# Nanobody mutations at the interface with SdhE

Target, the FAD assembly factor SdhE from a Rhodospirillaceae bacterium: MPAPLDIRRRQVRFRCWHRGTREMDLLLGRFADEHLVDLTEEGLGQLEALLEAPDPQLYAWYSGREPVPATYDTFVMRLFKNFRFTPPQP

Starting binder, a nanobody (VHH) of 121 residues: EVQLVESGGGTVQPGGSLRLSCEVSGTGFRFLLYGWDRQAPGKQRELVATISKGGSINYADSVKGRFAISRDKDKNTVYLEMNNLKPEDTAVYYCDVMALDLRPGKYAESWGQGTQVTVSS

Here is the predicted structure of the unmutated complex.
């Protein structure tokens, strides 16, 4: 049986904040902090699928340097492509 | 359903300014991302600017430093201040939203009818 939705959200939030580089942690982690509460089960599944992609590939789609494949061109991907954050200032 | 009412378009000379407005409404929707797209004759529709529910702002490179998107949460209205307008900014500007339809719990995207912006001497 699938995990309860609130447990899946917490797992996805953890995955977003623990990508292994500061830039990807901040980008995905802050995206998750803004949007996870508003994701349906379908949207959460879309985000889970994106997190399976290697981070260099995910960033290439995010930045527009490479086109998003149709398989990944989802509502959540479109939200993510429009997400920006201000990095901490020195 | 979702209604988007745009206003503020018109004709200006190069270097001029315009302010677009879009009032967004819809019972049973939670609005996640507000934006402006544009489409010039014979061109593909392109993103201009977005602002999220949480205030995250994104601009197309071609408008950075010239356009400013903002939002009035009380009126659920999104604005696009356009400064230093150039002939290549001539297009129909569409307000758009990405939303969650709470019943049935599905995502929705909606666009307005558009407002014409013309920049000519």
């Amino acid at each position: 049986m699938p995990a309860p939705l609130d447990i899946r959200r917490r797992q996805v939030r953890f995955r977003c904040w623990h990508r292994g580089t500061r830039e990807m942690d901040l980008l995905l982690g802050r995206f998750a902090d803004e949007h996870l509460v508003d994701l349906t089960e379908e949207g959460l599944g879309q985000l889970e699928a994106l997190l399976e992609a290697p981070d260099p590939q995910l960033y290439a789609w995010y930045s527009g340097r490479e086109p998003v494949p149709a398989t990944y061109d989802t509502f959540v991907m479109r939200l993510f492509k429009n997400f920006r954050f201000t990095p901490p200032q020195p | 359903e979702v209604q988007l009412v745009e206003s503020g378009g018109g004709t200006v000379q190069p270097g001029g300014s315009l302010r677009l407005s879009c009032e967004v409404s819809g019972t049973g929707f939670r609005f996640l991302l507000y934006g402006w797209d544009r489409q010039a004759p014979g061109k593909q529709r392109e993103l201009v600017a977005t602002i999220s529910k949480g205030g995250s702002i994104n601009y197309a490179d071609s408008v950075k430093g010239r356009f400013a998107i903002s939002r009035d949460k009380d009126k659920n209205t999104v604005y696009l201040e356009m400064n230093n307008l150039k002939p290549e900014d001539t297009a129909v500007y569409y307000c758009d939203v990405m939303a969650l339809d709470l019943r049935p719990g599905k995502y929705a995207e909606s666009w307005g009818q558009g407002t014409q912006v013309t920049v000519s001497s």

The site on SdhE comprised a helix bearing the acidic Glu34 and Asp38, another bearing Phe75, Arg78, Leu79 and Asn82, and the loops that followed each. All three of the nanobody's binding loops, CDR1 to CDR3, reached it. Residues are numbered sequentially along each chain, without an antibody numbering scheme.

All structures and effects described here were computed, and none was measured in an experiment. Each mutant was made from the baseline, meaning the best design up to that point, and was compared with it.

## CDR3 and the base of CDR2

The binder was altered by proline in place of Met98, and its predicted grip on the target loosened. This CDR3 methionine had rested against the target's Phe75, Arg78 and Leu79. The mutant could not be placed reliably, but proline probably lacked the reach to cover that largely nonpolar patch, and may also have strained the backbone.

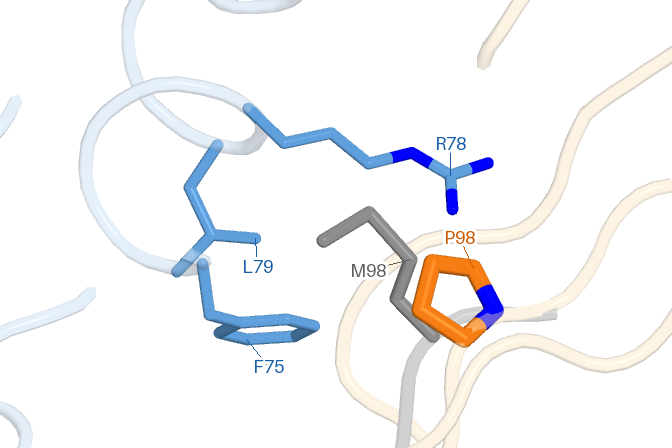
Proline in place of binder Met98, with the old side chain in gray, the new one in orange, and target Phe75, Arg78 and Leu79 in blue. Throughout, dashed lines are the polar contacts of just the one model drawn; the description keeps to bonds found in a majority of the models.

Binding was next examined for serine in place of Gly105 in CDR3, and the predicted result was rough parity with the baseline. Either residue only grazed the target's Thr40, so the position seemed to contribute little. Binder Arg30 picked up some packing against target Asp38, to no clear benefit, and glycine was kept.

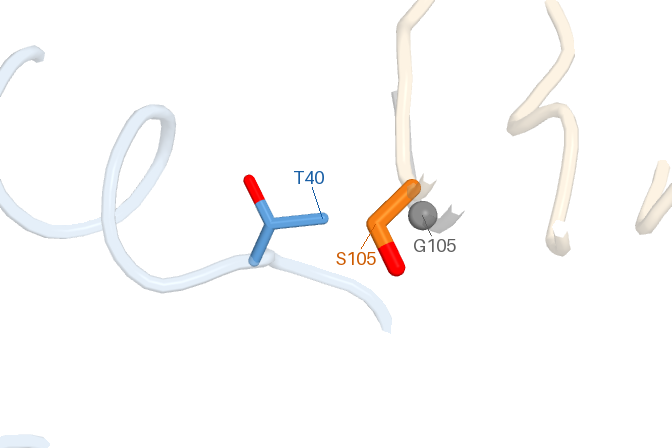
Serine in place of binder Gly105, beside target Thr40.

With valine in place of Thr50, the modelled interaction lost strength against the baseline. The threonine, at the base of CDR2, had leaned on the target's Asn82, and the mutant gave no dependable complex for comparison. Valine is nearly the same shape but swaps a hydroxyl for a methyl, which suggested that a polar group suited the neighbouring amide better.

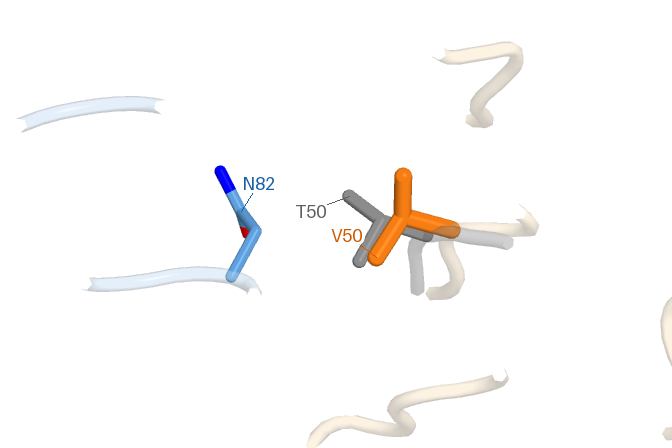
Valine in place of binder Thr50, beside target Asn82.

What arginine in place of Tyr107 did, basically, was reduce predicted binding sharply. The CDR3 tyrosine had hydrogen-bonded to the backbone of target Thr40 while lying against Thr40, Gly43 and Phe75. The mutant's position on the target was uncertain. A flexible cation was probably a poor substitute for the aromatic ring, particularly near the target's Arg78.

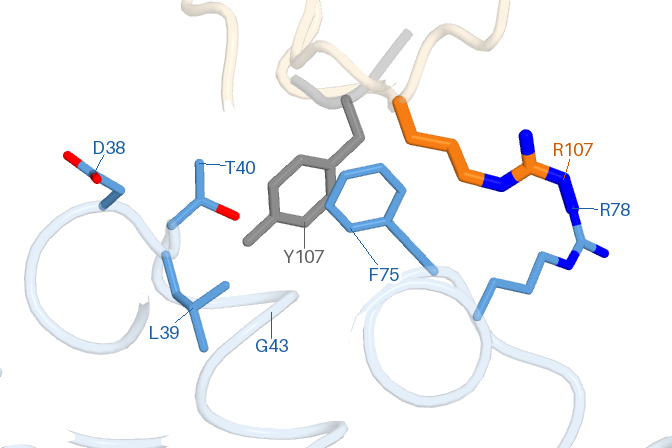
Arginine in place of binder Tyr107, with target Thr40, Gly43, Phe75 and Arg78.

## CDR1 and CDR3 around target Asp38 and Leu79

On a quick pass, phenylalanine in place of binder Arg30 seemed to hurt predicted binding badly. This CDR1 arginine had formed a salt bridge with the target's Asp38, a pairing that an uncharged ring cannot make. No trustworthy pose emerged, so the lost charge was a likely explanation rather than a demonstrated one.

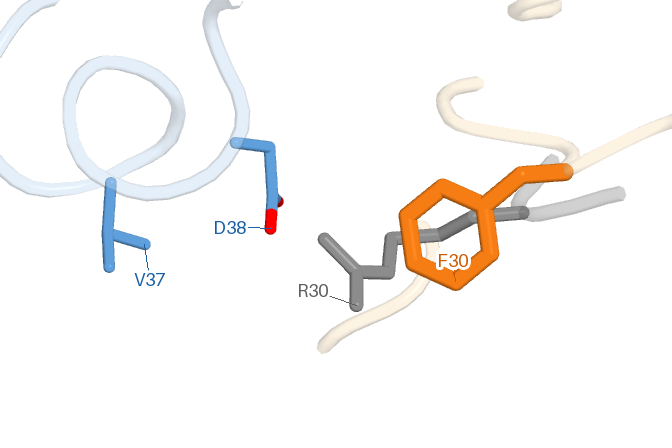
Phenylalanine in place of binder Arg30, near target Val37 and Asp38.

The binder was then given tyrosine in place of Arg30, and its computed grip was greatly loosened. Here too the complex was poorly defined. Tyrosine can donate a hydrogen bond to a carboxylate, but that apparently did not replace the salt bridge to target Asp38. Together, the two aromatic mutants pointed to a preference for a flexible, positively charged side chain.

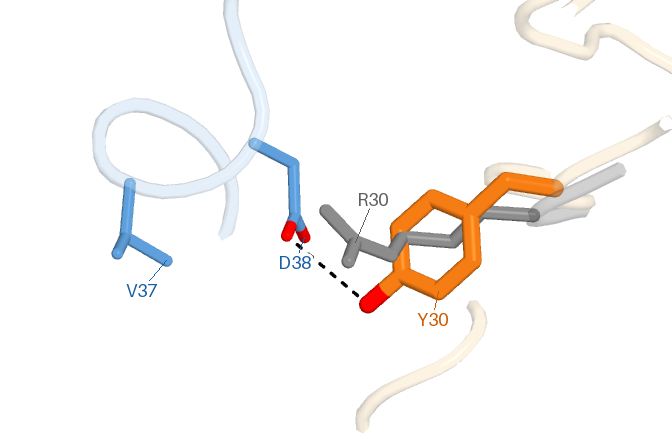
Tyrosine in place of binder Arg30, near target Val37 and Asp38.

For isoleucine in place of Leu33 in CDR1, the result was a loss of predicted binding relative to the baseline. The leucine had fitted against the target's Leu79 and Asn82, whereas the mutant found no convincing fit. The two side chains are isomers of similar hydrophobicity, so shape was the likely issue, since isoleucine branches closer to the backbone.

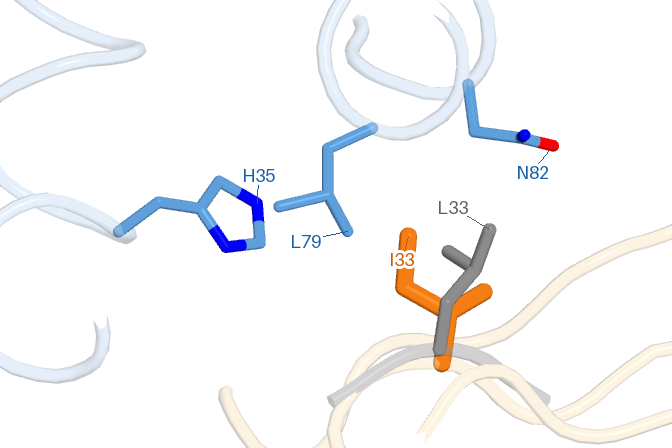
Isoleucine in place of binder Leu33, with target His35, Leu79 and Asn82.

With alanine in place of Leu100 in CDR3, the modelled interaction kept about the strength of the baseline. Leucine had only brushed the target's Asp38 and Thr40, and alanine still brushed Thr40. Elsewhere, binder Arg30 traded its salt bridge with target Asp38 for packing and a hydrogen bond to that residue's backbone. Binder Lys53 also settled against Asp38, while binder Leu32 lost touch with target Phe75 and Leu79. These shifts seemed to balance, and the mutation was not carried forward.

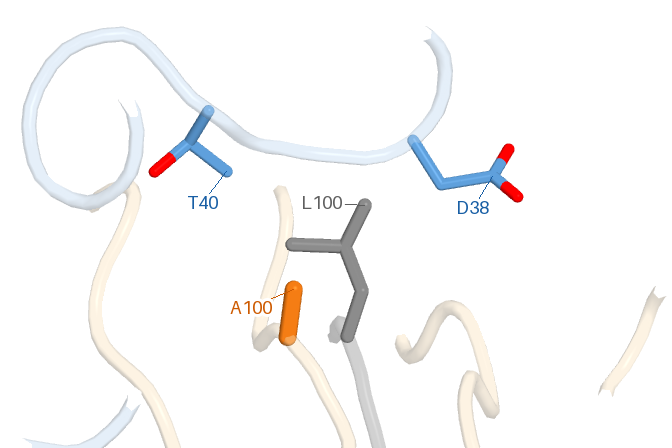
Alanine in place of binder Leu100, near target Asp38 and Thr40.

## CDR2 and CDR1 between the acidic helix and target Arg84

Aspartate in place of Asn58 cut predicted binding by a wide margin. The CDR2 asparagine had hydrogen-bonded to the target's Asn82 and Arg84 and had lain against the latter. An acid might have been expected to suit a nearby arginine, yet no reliable complex was obtained. One possibility was that the carboxylate lost contact with water without reaching a good salt-bridge geometry.

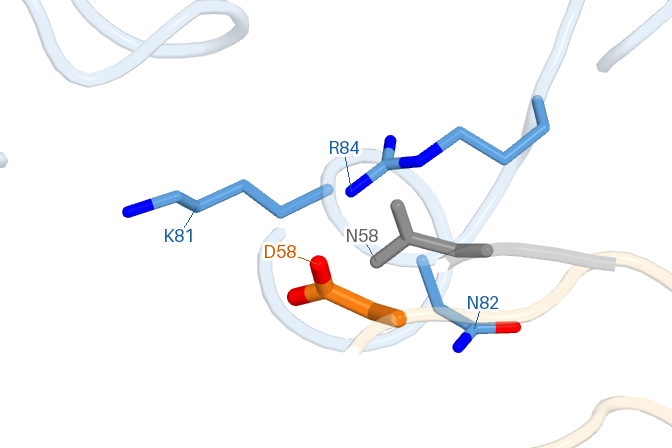
Aspartate in place of binder Asn58, with target Lys81, Asn82 and Arg84.

Aspartate in place of Gly54 seemed to do severe harm to computed binding. The backbone of this CDR2 glycine had hydrogen-bonded to the target's Glu34. Although the mutant's arrangement remained unresolved, adding both bulk and negative charge so close to a glutamate would plausibly have pushed the loop away.

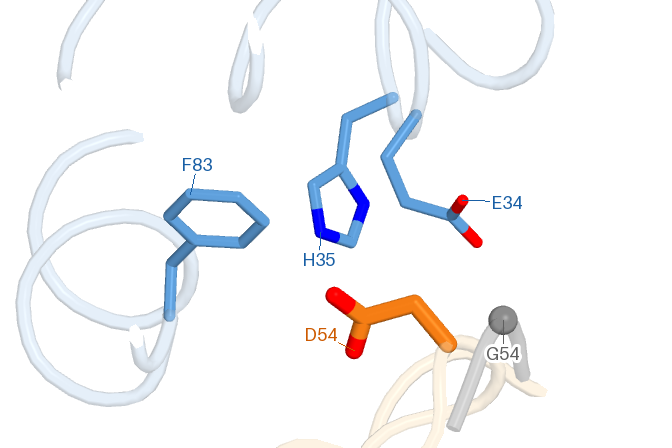
Aspartate in place of binder Gly54, with target Glu34, His35 and Phe83.

The binder was altered by valine in place of Leu32, which weakened its predicted hold on the target. From CDR1, the leucine had spanned the target's Asp38, Phe75 and Leu79, touching both helices. The new contacts could not be established, but valine is a carbon shorter and probably left that space underfilled.

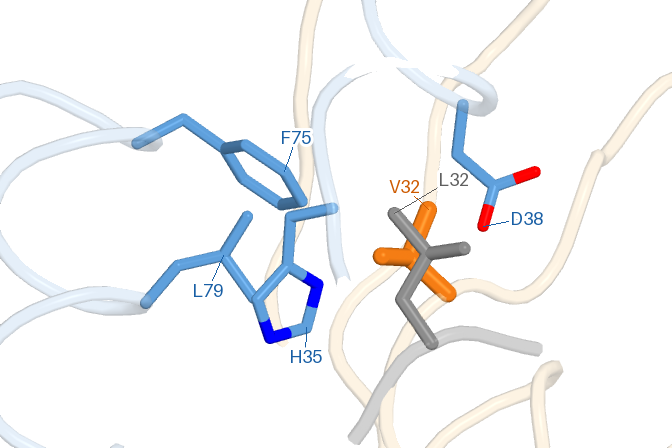
Valine in place of binder Leu32, with target His35, Asp38, Phe75 and Leu79.

When aspartate in place of Ser56 was examined, the result was a computed loss relative to the baseline. The CDR2 serine had sat against the target's Phe83 and hydrogen-bonded to the backbone of Arg84. The mutant had no well-defined binding mode. A negative charge was presumably unwelcome beside the phenyl ring, with the target's Glu34 also close by.

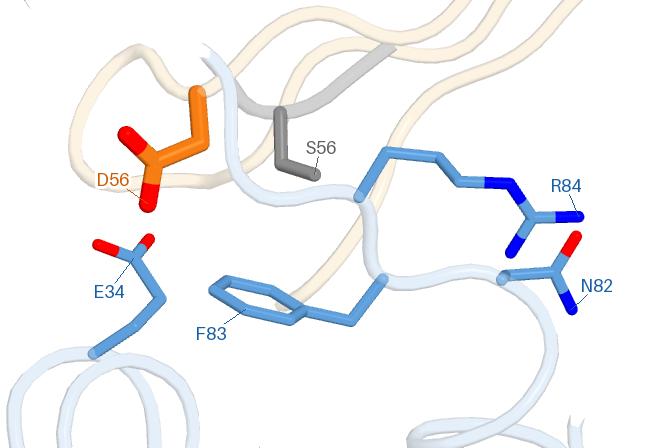
Aspartate in place of binder Ser56, with target Glu34, Asn82, Phe83 and Arg84.

The predicted interaction also lost strength with arginine in place of Ser52. This CDR2 serine had donated a hydrogen bond to the target's Glu34. Arginine offered a complementary charge, but no credible complex supported such a pairing. It may simply have been too long for a spot where a short hydroxyl already reached the acid.

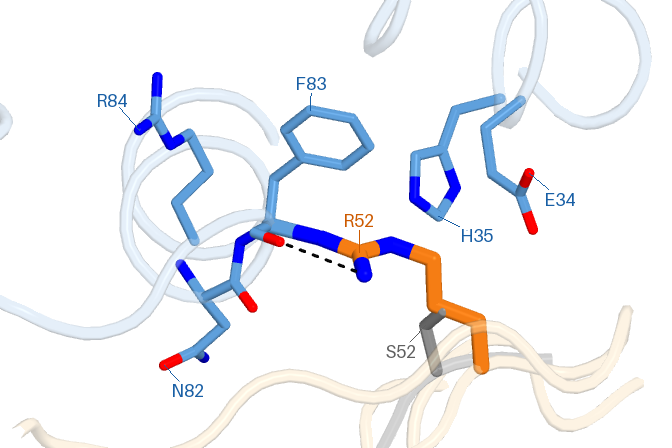
Arginine in place of binder Ser52, with target Glu34, His35, Asn82 and Phe83.

What glycine in place of Asn58 did was boost predicted binding, and this mutant became the baseline. The hydrogen bonds to target Asn82 and Arg84 disappeared, leaving only glancing contact with Phe83 and Arg84. In exchange, the binder's framework Leu47 met target Arg84, its Ser56 hydrogen-bonded to target Glu34, and its Met98 reached target Asn82. Removing the side chain may have let the surfaces settle together. Because the asparagine's bonds proved dispensable, the earlier aspartate had more likely suffered from the charge it introduced.

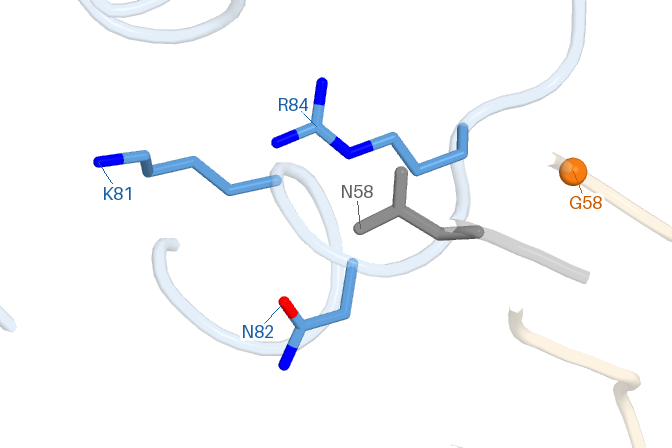
Glycine in place of binder Asn58, with target Lys81, Asn82 and Arg84.

## The target's Leu79 patch and the loop beyond it

A quick look at glutamine in place of Met98 suggested that it hurt modelled binding. In the baseline, methionine lay across the target's Phe75, Arg78, Leu79 and Asn82. Glutamine still touched Phe75 and Leu79 and formed a hydrogen bond to Asn82, but gave up the packing with Arg78 and Asn82. The polar bond apparently did not repay that loss. Like the proline mutant, this one argued for a long nonpolar side chain, and methionine stayed.

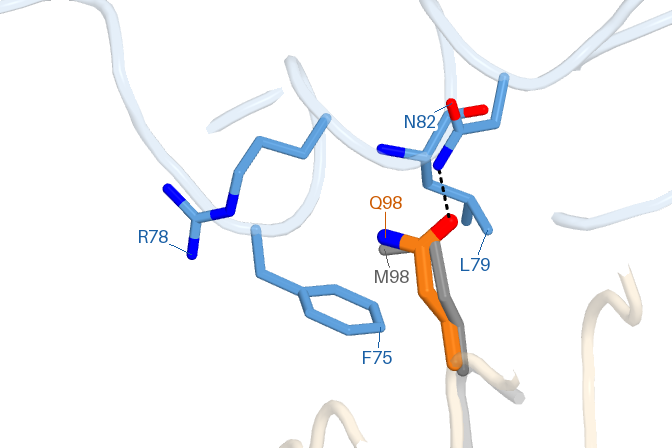
Glutamine in place of binder Met98, with target Phe75, Arg78, Leu79 and Asn82.

The binder was altered by tyrosine in place of Ile57, and its predicted grip tightened. The CDR2 isoleucine had scarcely met the target's Arg84, whereas the tyrosine's main chain hydrogen-bonded to the main chain of that residue. Binder Met98 lost its contact with target Asn82. Since the new bond used backbone atoms, the side chain probably helped indirectly, by changing how this stretch of CDR2 lay. Tyr57 joined Gly58 in the baseline.

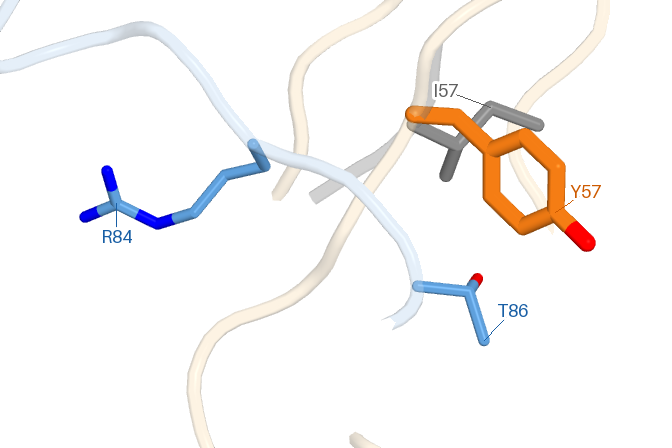
Tyrosine in place of binder Ile57, near target Arg84 and Thr86.

For arginine in place of Leu32, the predicted result was a heavy loss relative to the baseline. The leucine had been in contact with the target's Asp38 and Phe75, and the mutant could not be positioned with any certainty. Despite the nearby acid, a long charged group probably fitted poorly in this partly hydrophobic space. Neither this mutation nor the smaller valine had matched leucine.

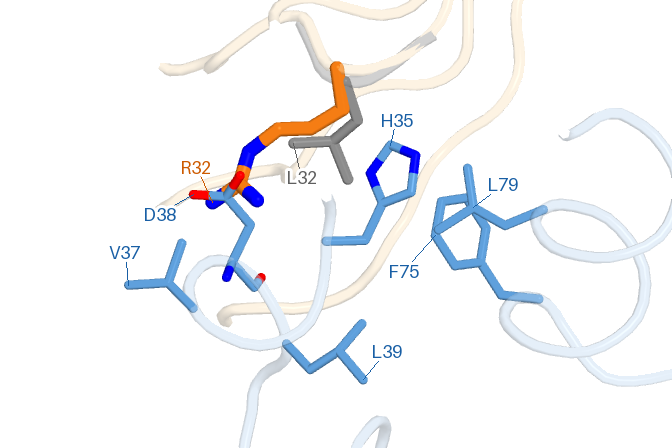
Arginine in place of binder Leu32, overlaid on the baseline's pose, with target His35, Asp38, Phe75 and Leu79.

With phenylalanine in place of Ser56, the modelled interaction gained a great deal of strength over the baseline. Serine had hydrogen-bonded to the target's Glu34 and touched Phe83. The ring gave up that bond but nestled among the target's Arg30, Glu34, Phe83, Phe85, Pro87 and Pro88. Binder Lys53 added a backbone hydrogen bond to target Glu34, and binder Met98 regained target Asn82. The phenylalanine appeared to fill a pocket between helix and loop for which serine was too small and aspartate too polar. It was carried forward.

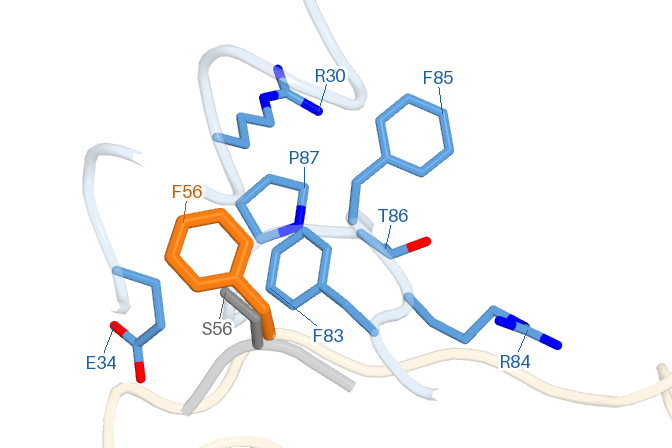
Phenylalanine in place of binder Ser56, with target Arg30, Glu34, Phe83, Phe85 and Pro87.

Valine in place of Leu33 greatly reduced predicted binding and was not kept. Leucine had reached both Leu79 and Asn82 on the target, while valine reached only Leu79. The changes spread to CDR2, where Thr50 moved from target Asn82 to Arg84, Phe56 picked up target Thr86, and Tyr57 lost its main-chain bond to target Arg84. Taken with the isoleucine result, this suggested that leucine's reach and branching helped to seat the binder.

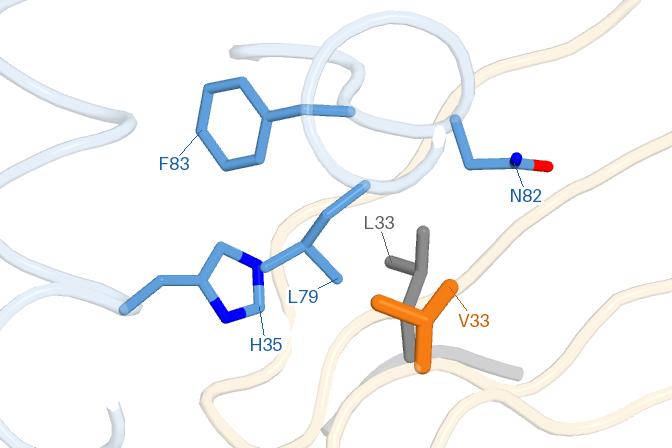
Valine in place of binder Leu33, with target His35, Leu79, Asn82 and Phe83.

## The whole interface

The best design carried phenylalanine in place of Ser56, tyrosine in place of Ile57 and glycine in place of Asn58. It was predicted to bind far better than the starting nanobody, and its interface was modelled with confidence.

Final binder: EVQLVESGGGTVQPGGSLRLSCEVSGTGFRFLLYGWDRQAPGKQRELVATISKGGFYGYADSVKGRFAISRDKDKNTVYLEMNNLKPEDTAVYYCDVMALDLRPGKYAESWGQGTQVTVSS

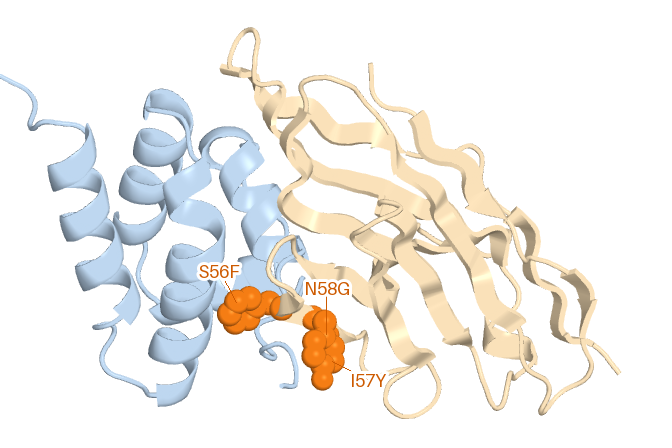
The final complex, with the target in pale blue, the binder in pale orange, and the side chains that differ from the start as orange spheres.

In CDR2, the predictions favored an aromatic ring at binder position 56, filling the space between the target's Glu34 helix and its Phe83 to Pro88 loop. They also favored tyrosine at 57, whose backbone paired with target Arg84 and Thr86 in the final model, and glycine at 58. Each of these mutations was assessed on top of the previous gains, so Phe56 and Tyr57 might not help as much alone. Around them, small residues were preferred, with binder Thr50 meeting target Asn82 and binder Ser52 and Gly54 bonding to target Glu34.

Across the helices, the predictions favored the original side chains. Leucines at binder positions 32 and 33, methionine at 98 and tyrosine at 107 covered the target's nonpolar surface around Phe75 and Leu79, and arginine at binder position 30 paired with target Asp38. Binder Lys53 and Glu109 made further salt bridges, to target Asp38 and Arg78 respectively, although neither was mutated.

The predictions disfavored aspartate at binder positions 54, 56 and 58, arginine at 32, 52 and 107, aromatic rings at 30, and valine at 50. They also went against shortening either CDR1 leucine, changing the branching at 33, and putting proline or glutamine at 98. Overall, they rewarded well-fitted packing, even at the cost of a side-chain hydrogen bond, and an opposite charge nearby on the target was not enough to make a new charge pay.